Editing a minibinder against a methyl-accepting chemotaxis protein

The binder covers a long helical surface of a methyl-accepting chemotaxis protein from Gammaproteobacteria. This surface is rich in alanine, leucine and isoleucine, with polar side chains scattered among them.

Target sequence: MVTDQVHRERAVSEAAGLAHDTSIRTNTSAEQGREVIQGTVTTLSALSTLMEEAAHGIEALDAQSQEIGAIVKTIGGIADQTNLLALNAAIEAARAGDQGRGFAVVADEVRQLAFRTTQATAEIVEVVKKNQLLASSAVSMIYKSRQQAGAALGLASDADEVIKDIQQGANGVVAAVEQFSGQATH

Starting binder, with 68 residues and two helices: GLEELLEGYKKVKEELKEALDEAIKELEKMDNPEFKRYAREFRKLGKKNNENFEKLIEIIKEMIKLHS

All structures and outcomes here are computed, and none is measured. Each variant carries one edit to the binder and is compared with the incumbent, the best design so far.

1. Problem: Binder Phe42, on helix 2, contacts target Leu47, Leu50, Met51, Ala54 and Ile142. Classify the predicted effect on binding of leucine in its place: increased, decreased or unchanged. Solution: Decreased. Leucine keeps only Leu50 and Met51, and probably lacks the bulk to span this hydrophobic patch.

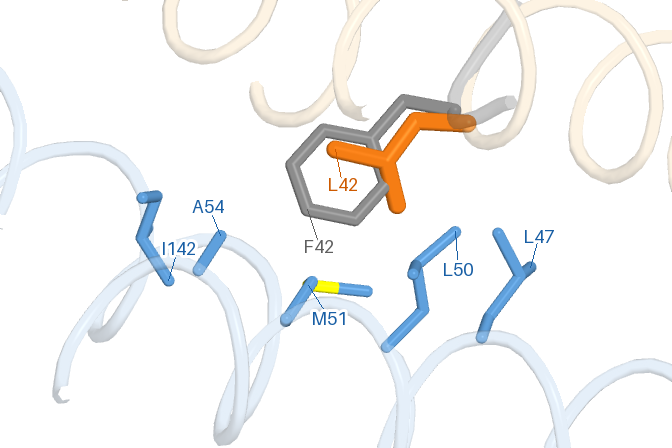
Leucine (orange) in place of Phe42 (gray), with target Leu47, Leu50, Met51, Ala54 and Ile142 (blue). In every panel, a dashed line is a polar contact in that particular model; a bond that most other predictions lack is treated as absent in the text.

2. Problem: Binder Phe35, on helix 2, lies against target Gly57, Ile58 and Leu61. With valine in its place, does the variant gain or lose predicted affinity? Solution: It gains, and becomes the incumbent. Valine only grazes Ile58 and Leu61, and the salt bridge from binder Glu62 to target Arg25 disappears. These losses do not explain the gain.

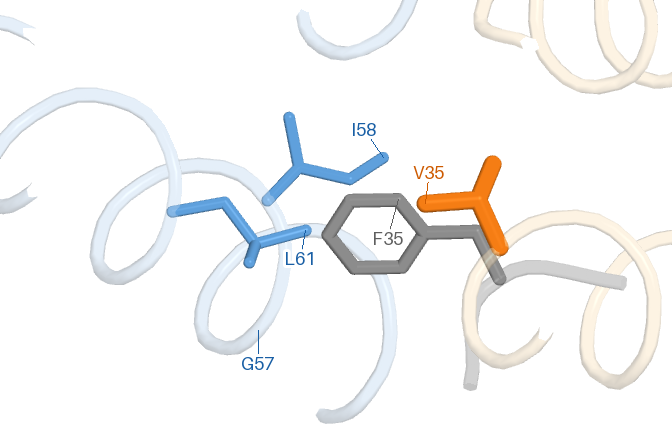
Valine in place of Phe35, with target Gly57, Ile58 and Leu61.

3. Problem: Binder Leu66, near the end of helix 2, meets target Thr22, Arg25 and Thr26. Is the variant with serine there predicted to bind more strongly? Solution: No, much more weakly. Serine hardly reaches these residues. Although polar, they offer methyl and methylene groups that leucine probably covers better.

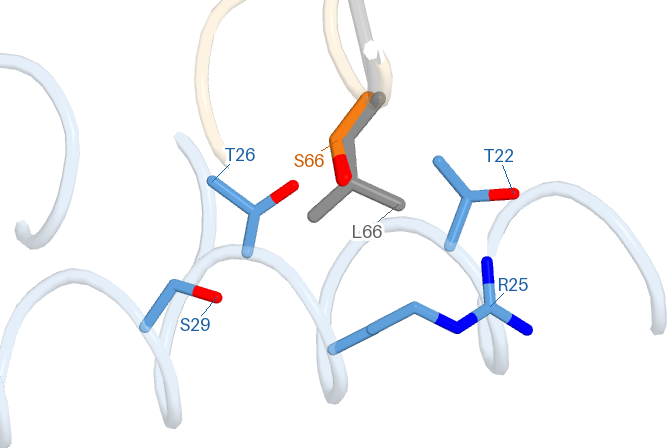
Serine in place of Leu66, with target Thr22, Arg25, Thr26 and Ser29.

4. Problem: Binder Leu45, midway along helix 2, touches target Ala46, Leu47 and Leu50. Classify the predicted effect on binding of aspartate in its place. Solution: Sharply decreased. The variant cannot be placed reliably on the target. A likely cause is the cost of burying a charge against nonpolar side chains.

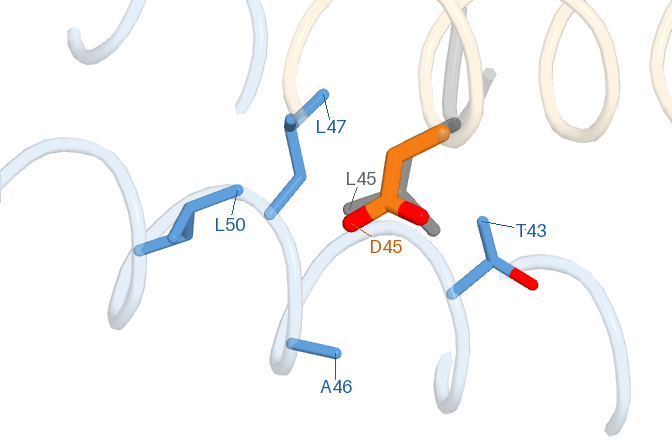
Aspartate in place of Leu45, with target Thr43, Ala46, Leu47 and Leu50.

5. Problem: Binder Leu45 still rests against target Ala46, Leu47 and Leu50. Does valine in its place gain or lose predicted affinity? Solution: It loses affinity. Valine retains only Leu47, suggesting that this position needs reach as well as hydrophobicity.

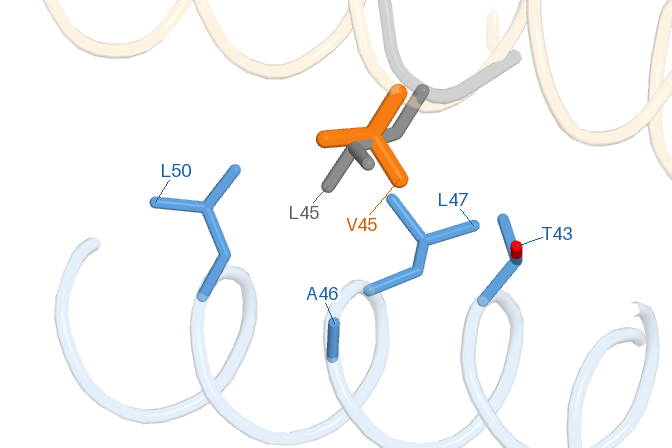
Valine in place of Leu45, with target Thr43, Ala46, Leu47 and Leu50.

6. Problem: Binder Val12, on helix 1, contacts target Ala152 and Leu155. Does isoleucine in its place make a stronger predicted binder? Solution: Yes, stronger, and this variant becomes the incumbent. Isoleucine adds a carbon but contacts only Ala152 in this model, so the contacts leave the improvement unexplained.

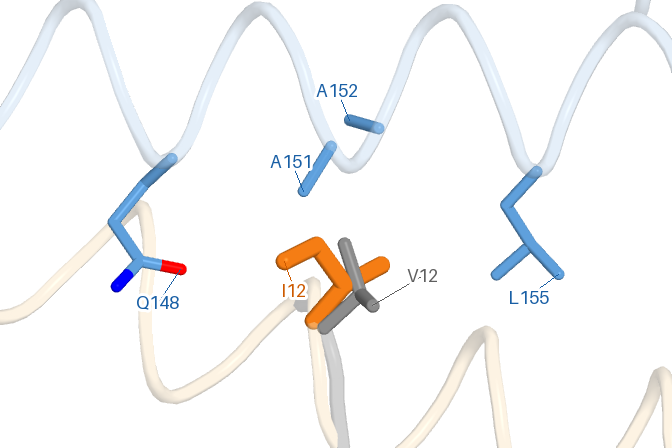
Isoleucine in place of Val12, with target Gln148, Ala151, Ala152 and Leu155.

7. Problem: Binder Leu27, late in helix 1, touches target Ile58. Classify the predicted effect on binding of phenylalanine in its place. Solution: Greatly decreased. The ring adds target Ala54, Ala138 and Ile142, but binder Leu16 and Ala23 lose contacts, and binder Leu20 loses its backbone hydrogen bond to target Ser145. The extra bulk may lever helix 1 out of position.

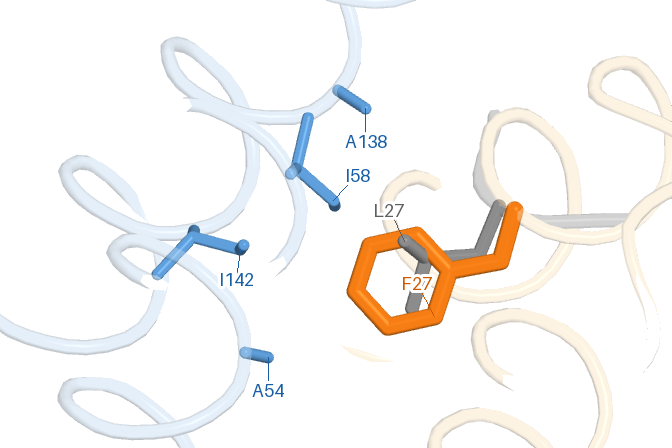
Phenylalanine in place of Leu27, with target Ala54, Ile58, Ala138 and Ile142.

8. Problem: Binder Asn49, on helix 2, sits against target Leu44. Is tyrosine in its place expected to gain or lose affinity? Solution: It loses a great deal. No dependable bound arrangement emerges, perhaps because the ring is too large for this spot.

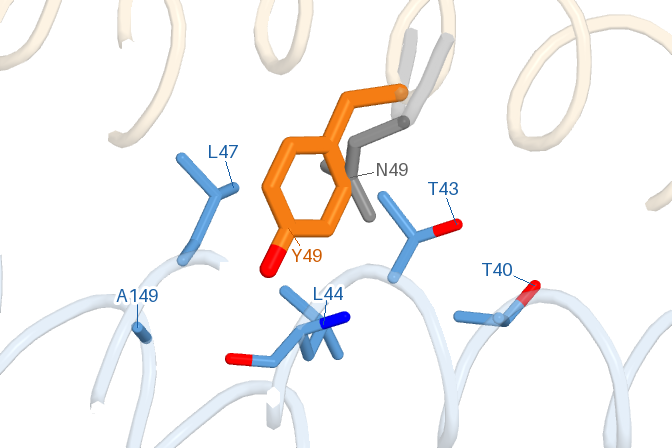
Tyrosine in place of Asn49, overlaid on the incumbent's pose, with target Thr40, Thr43, Leu44, Leu47 and Ala149.

9. Problem: Binder Tyr38, on helix 2, covers target Leu50, Glu53 and Ala54. Is the variant with leucine there a stronger predicted binder? Solution: No, a far weaker one. Its position on the target is uncertain. Tyrosine's broad ring and polar tip plausibly suit this partly charged patch better.

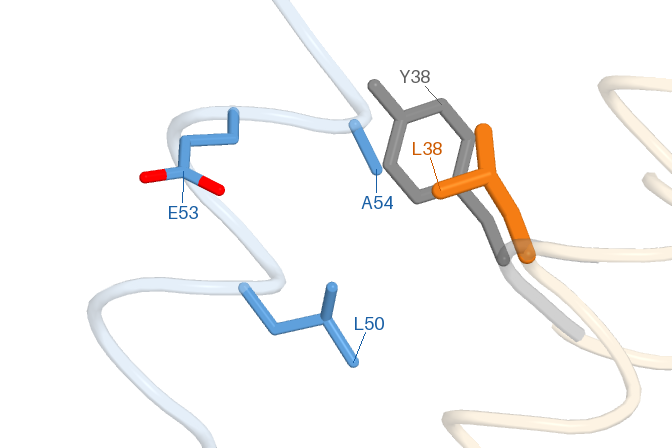
Leucine in place of Tyr38, with target Leu50, Glu53 and Ala54.

10. Problem: Binder His67, at the tip of helix 2, touches target Thr26. Classify the predicted effect on binding of asparagine in its place. Solution: Increased, giving a new incumbent. Asparagine makes no lasting contact with the target, but binder Leu66 picks up target Thr22. The smaller neighbor may let that leucine settle.

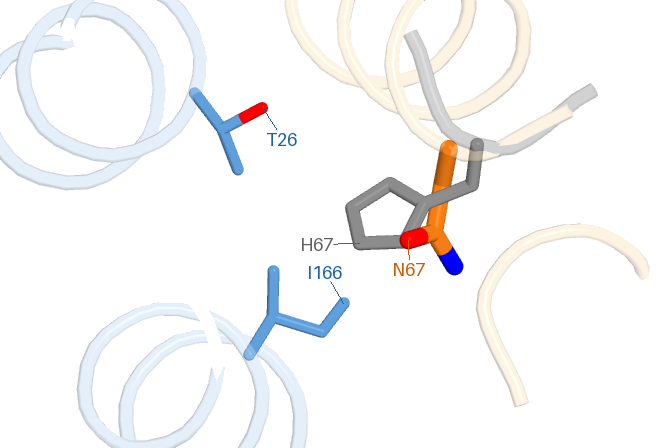
Asparagine in place of His67, with target Thr26 and Ile166.

11. Problem: Binder Ile12 now contacts target Ala152 and Leu155. Does putting valine back in its place gain or lose predicted affinity? Solution: Neither, so isoleucine stays. Valine touches the same residues. Isoleucine's earlier advantage does not show here, which makes any preference between them doubtful.

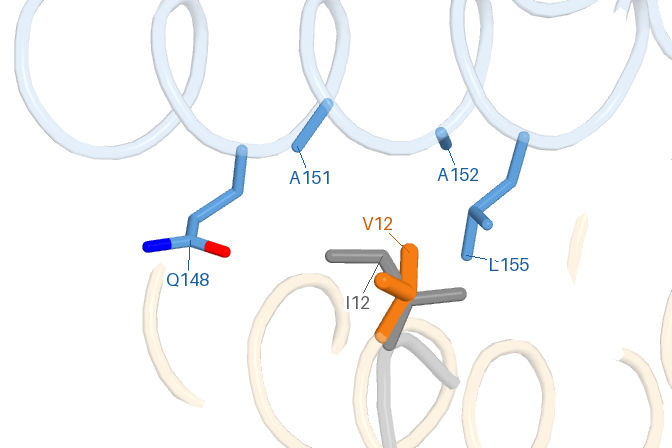
Valine in place of Ile12, with target Gln148, Ala151, Ala152 and Leu155.

12. Problem: Binder Leu20, on helix 1, touches target Leu47, and its backbone forms a hydrogen bond to target Ser145. Does alanine in its place strengthen predicted binding? Solution: No, it weakens it greatly. The hydrogen bond survives, but the Leu47 contact goes, and binder Phe53, Leu56 and Leu66 also lose contacts. The leucine side chain may help seat both helices.

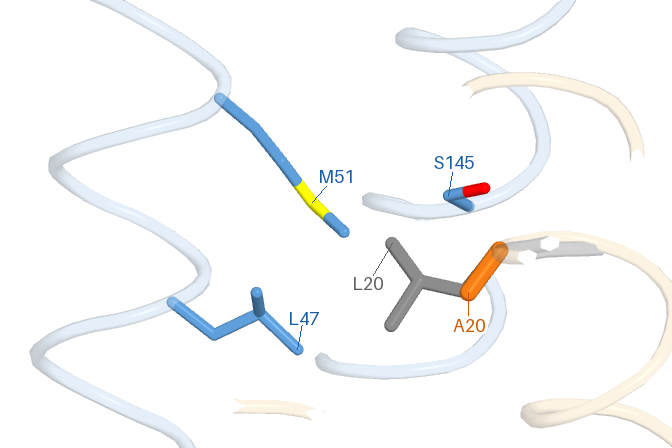
Alanine in place of Leu20, with target Leu47, Met51 and Ser145.

13. Problem: Binder Leu5, early in helix 1, meets target Asp158, Ala159 and Val162. Classify the predicted effect on binding of methionine in its place. Solution: Much decreased. Methionine keeps Ala159 and Val162 but loses Asp158. Its flexible, unbranched chain may fit less snugly, though this modest change in contacts hardly explains so large a drop.

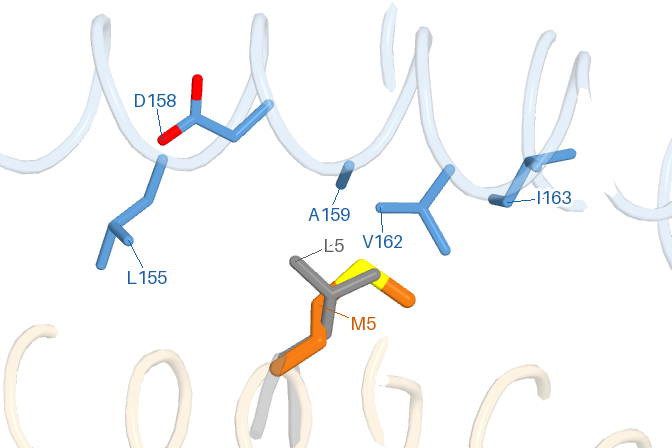
Methionine in place of Leu5, with target Leu155, Asp158, Ala159, Val162 and Ile163.

14. Problem: Binder Leu66 lies against target Thr22, Arg25 and Thr26. Does phenylalanine in its place gain or lose predicted affinity? Solution: It loses heavily. The ring keeps Arg25 and Thr26 but misses Thr22. Taken with the serine result, this suggests that leucine's size and shape both matter.

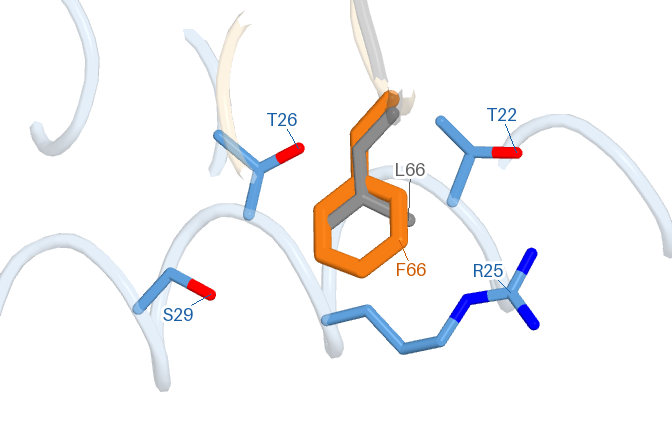
Phenylalanine in place of Leu66, with target Thr22, Arg25, Thr26 and Ser29.

15. Problem: Binder Phe53, on helix 2, contacts target Thr40 and Leu44. Is the variant with histidine there a stronger predicted binder? Solution: No, it is expected to bind about as well, so phenylalanine stays. Histidine only brushes target Thr40 and Ala152, while binder Ile12 gains target Ala151. Close packing here may contribute little.

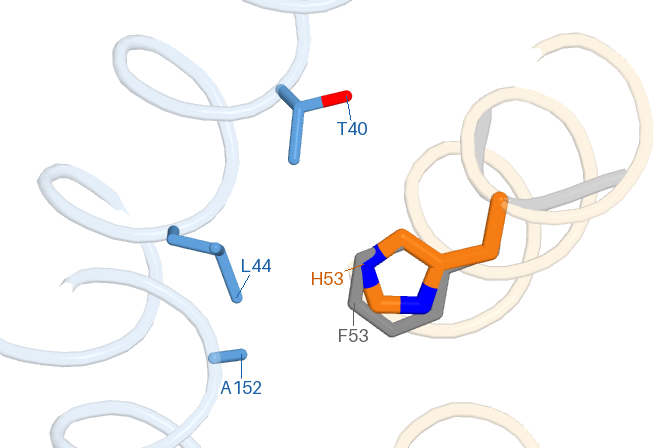
Histidine in place of Phe53, with target Thr40, Leu44 and Ala152.

The best design carries isoleucine in place of Val12, valine in place of Phe35 and asparagine in place of His67. Its interface is confidently modelled, and its predicted binding is far better than that of the starting design.

Final binder: GLEELLEGYKKIKEELKEALDEAIKELEKMDNPEVKRYAREFRKLGKKNNENFEKLIEIIKEMIKLNS

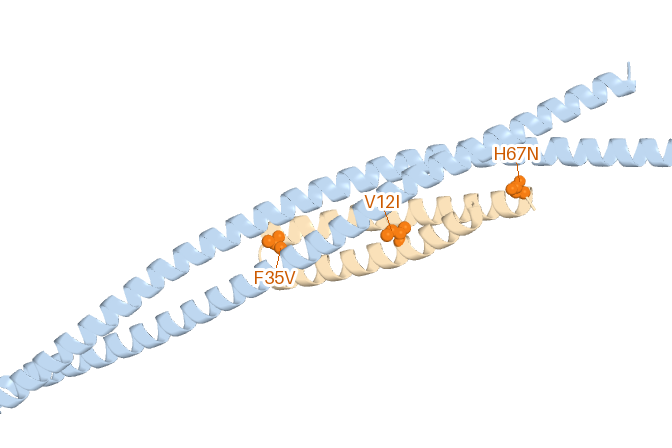
The final complex, with the target pale blue, the binder pale orange and the side chains that differ from the start as orange spheres.

The predictions favor closely fitted hydrophobic side chains along both binder helices. Around target Leu47, Leu50 and Ala54, they favor the binder's aromatic Tyr38 and Phe42 together with its Leu20 and Leu45. They also favor leucine at binder position 5 by target Val162, at 27 by target Ile58, and at 66 by target Thr22, Arg25 and Thr26. The final model has salt bridges from binder Glu22 to target Lys144 and from binder Glu62 to target Arg25, though no variant edits these glutamates.

Smaller side chains are favored at binder positions 35 and 67, which end up making no steady contact. Position 12 accepts valine or isoleucine, and position 53 phenylalanine or histidine. The predictions argue against a negative charge at binder position 45, against smaller side chains at 20, 38, 42, 45 and 66, against methionine at 5, and against bulky rings at 27, 49 and 66.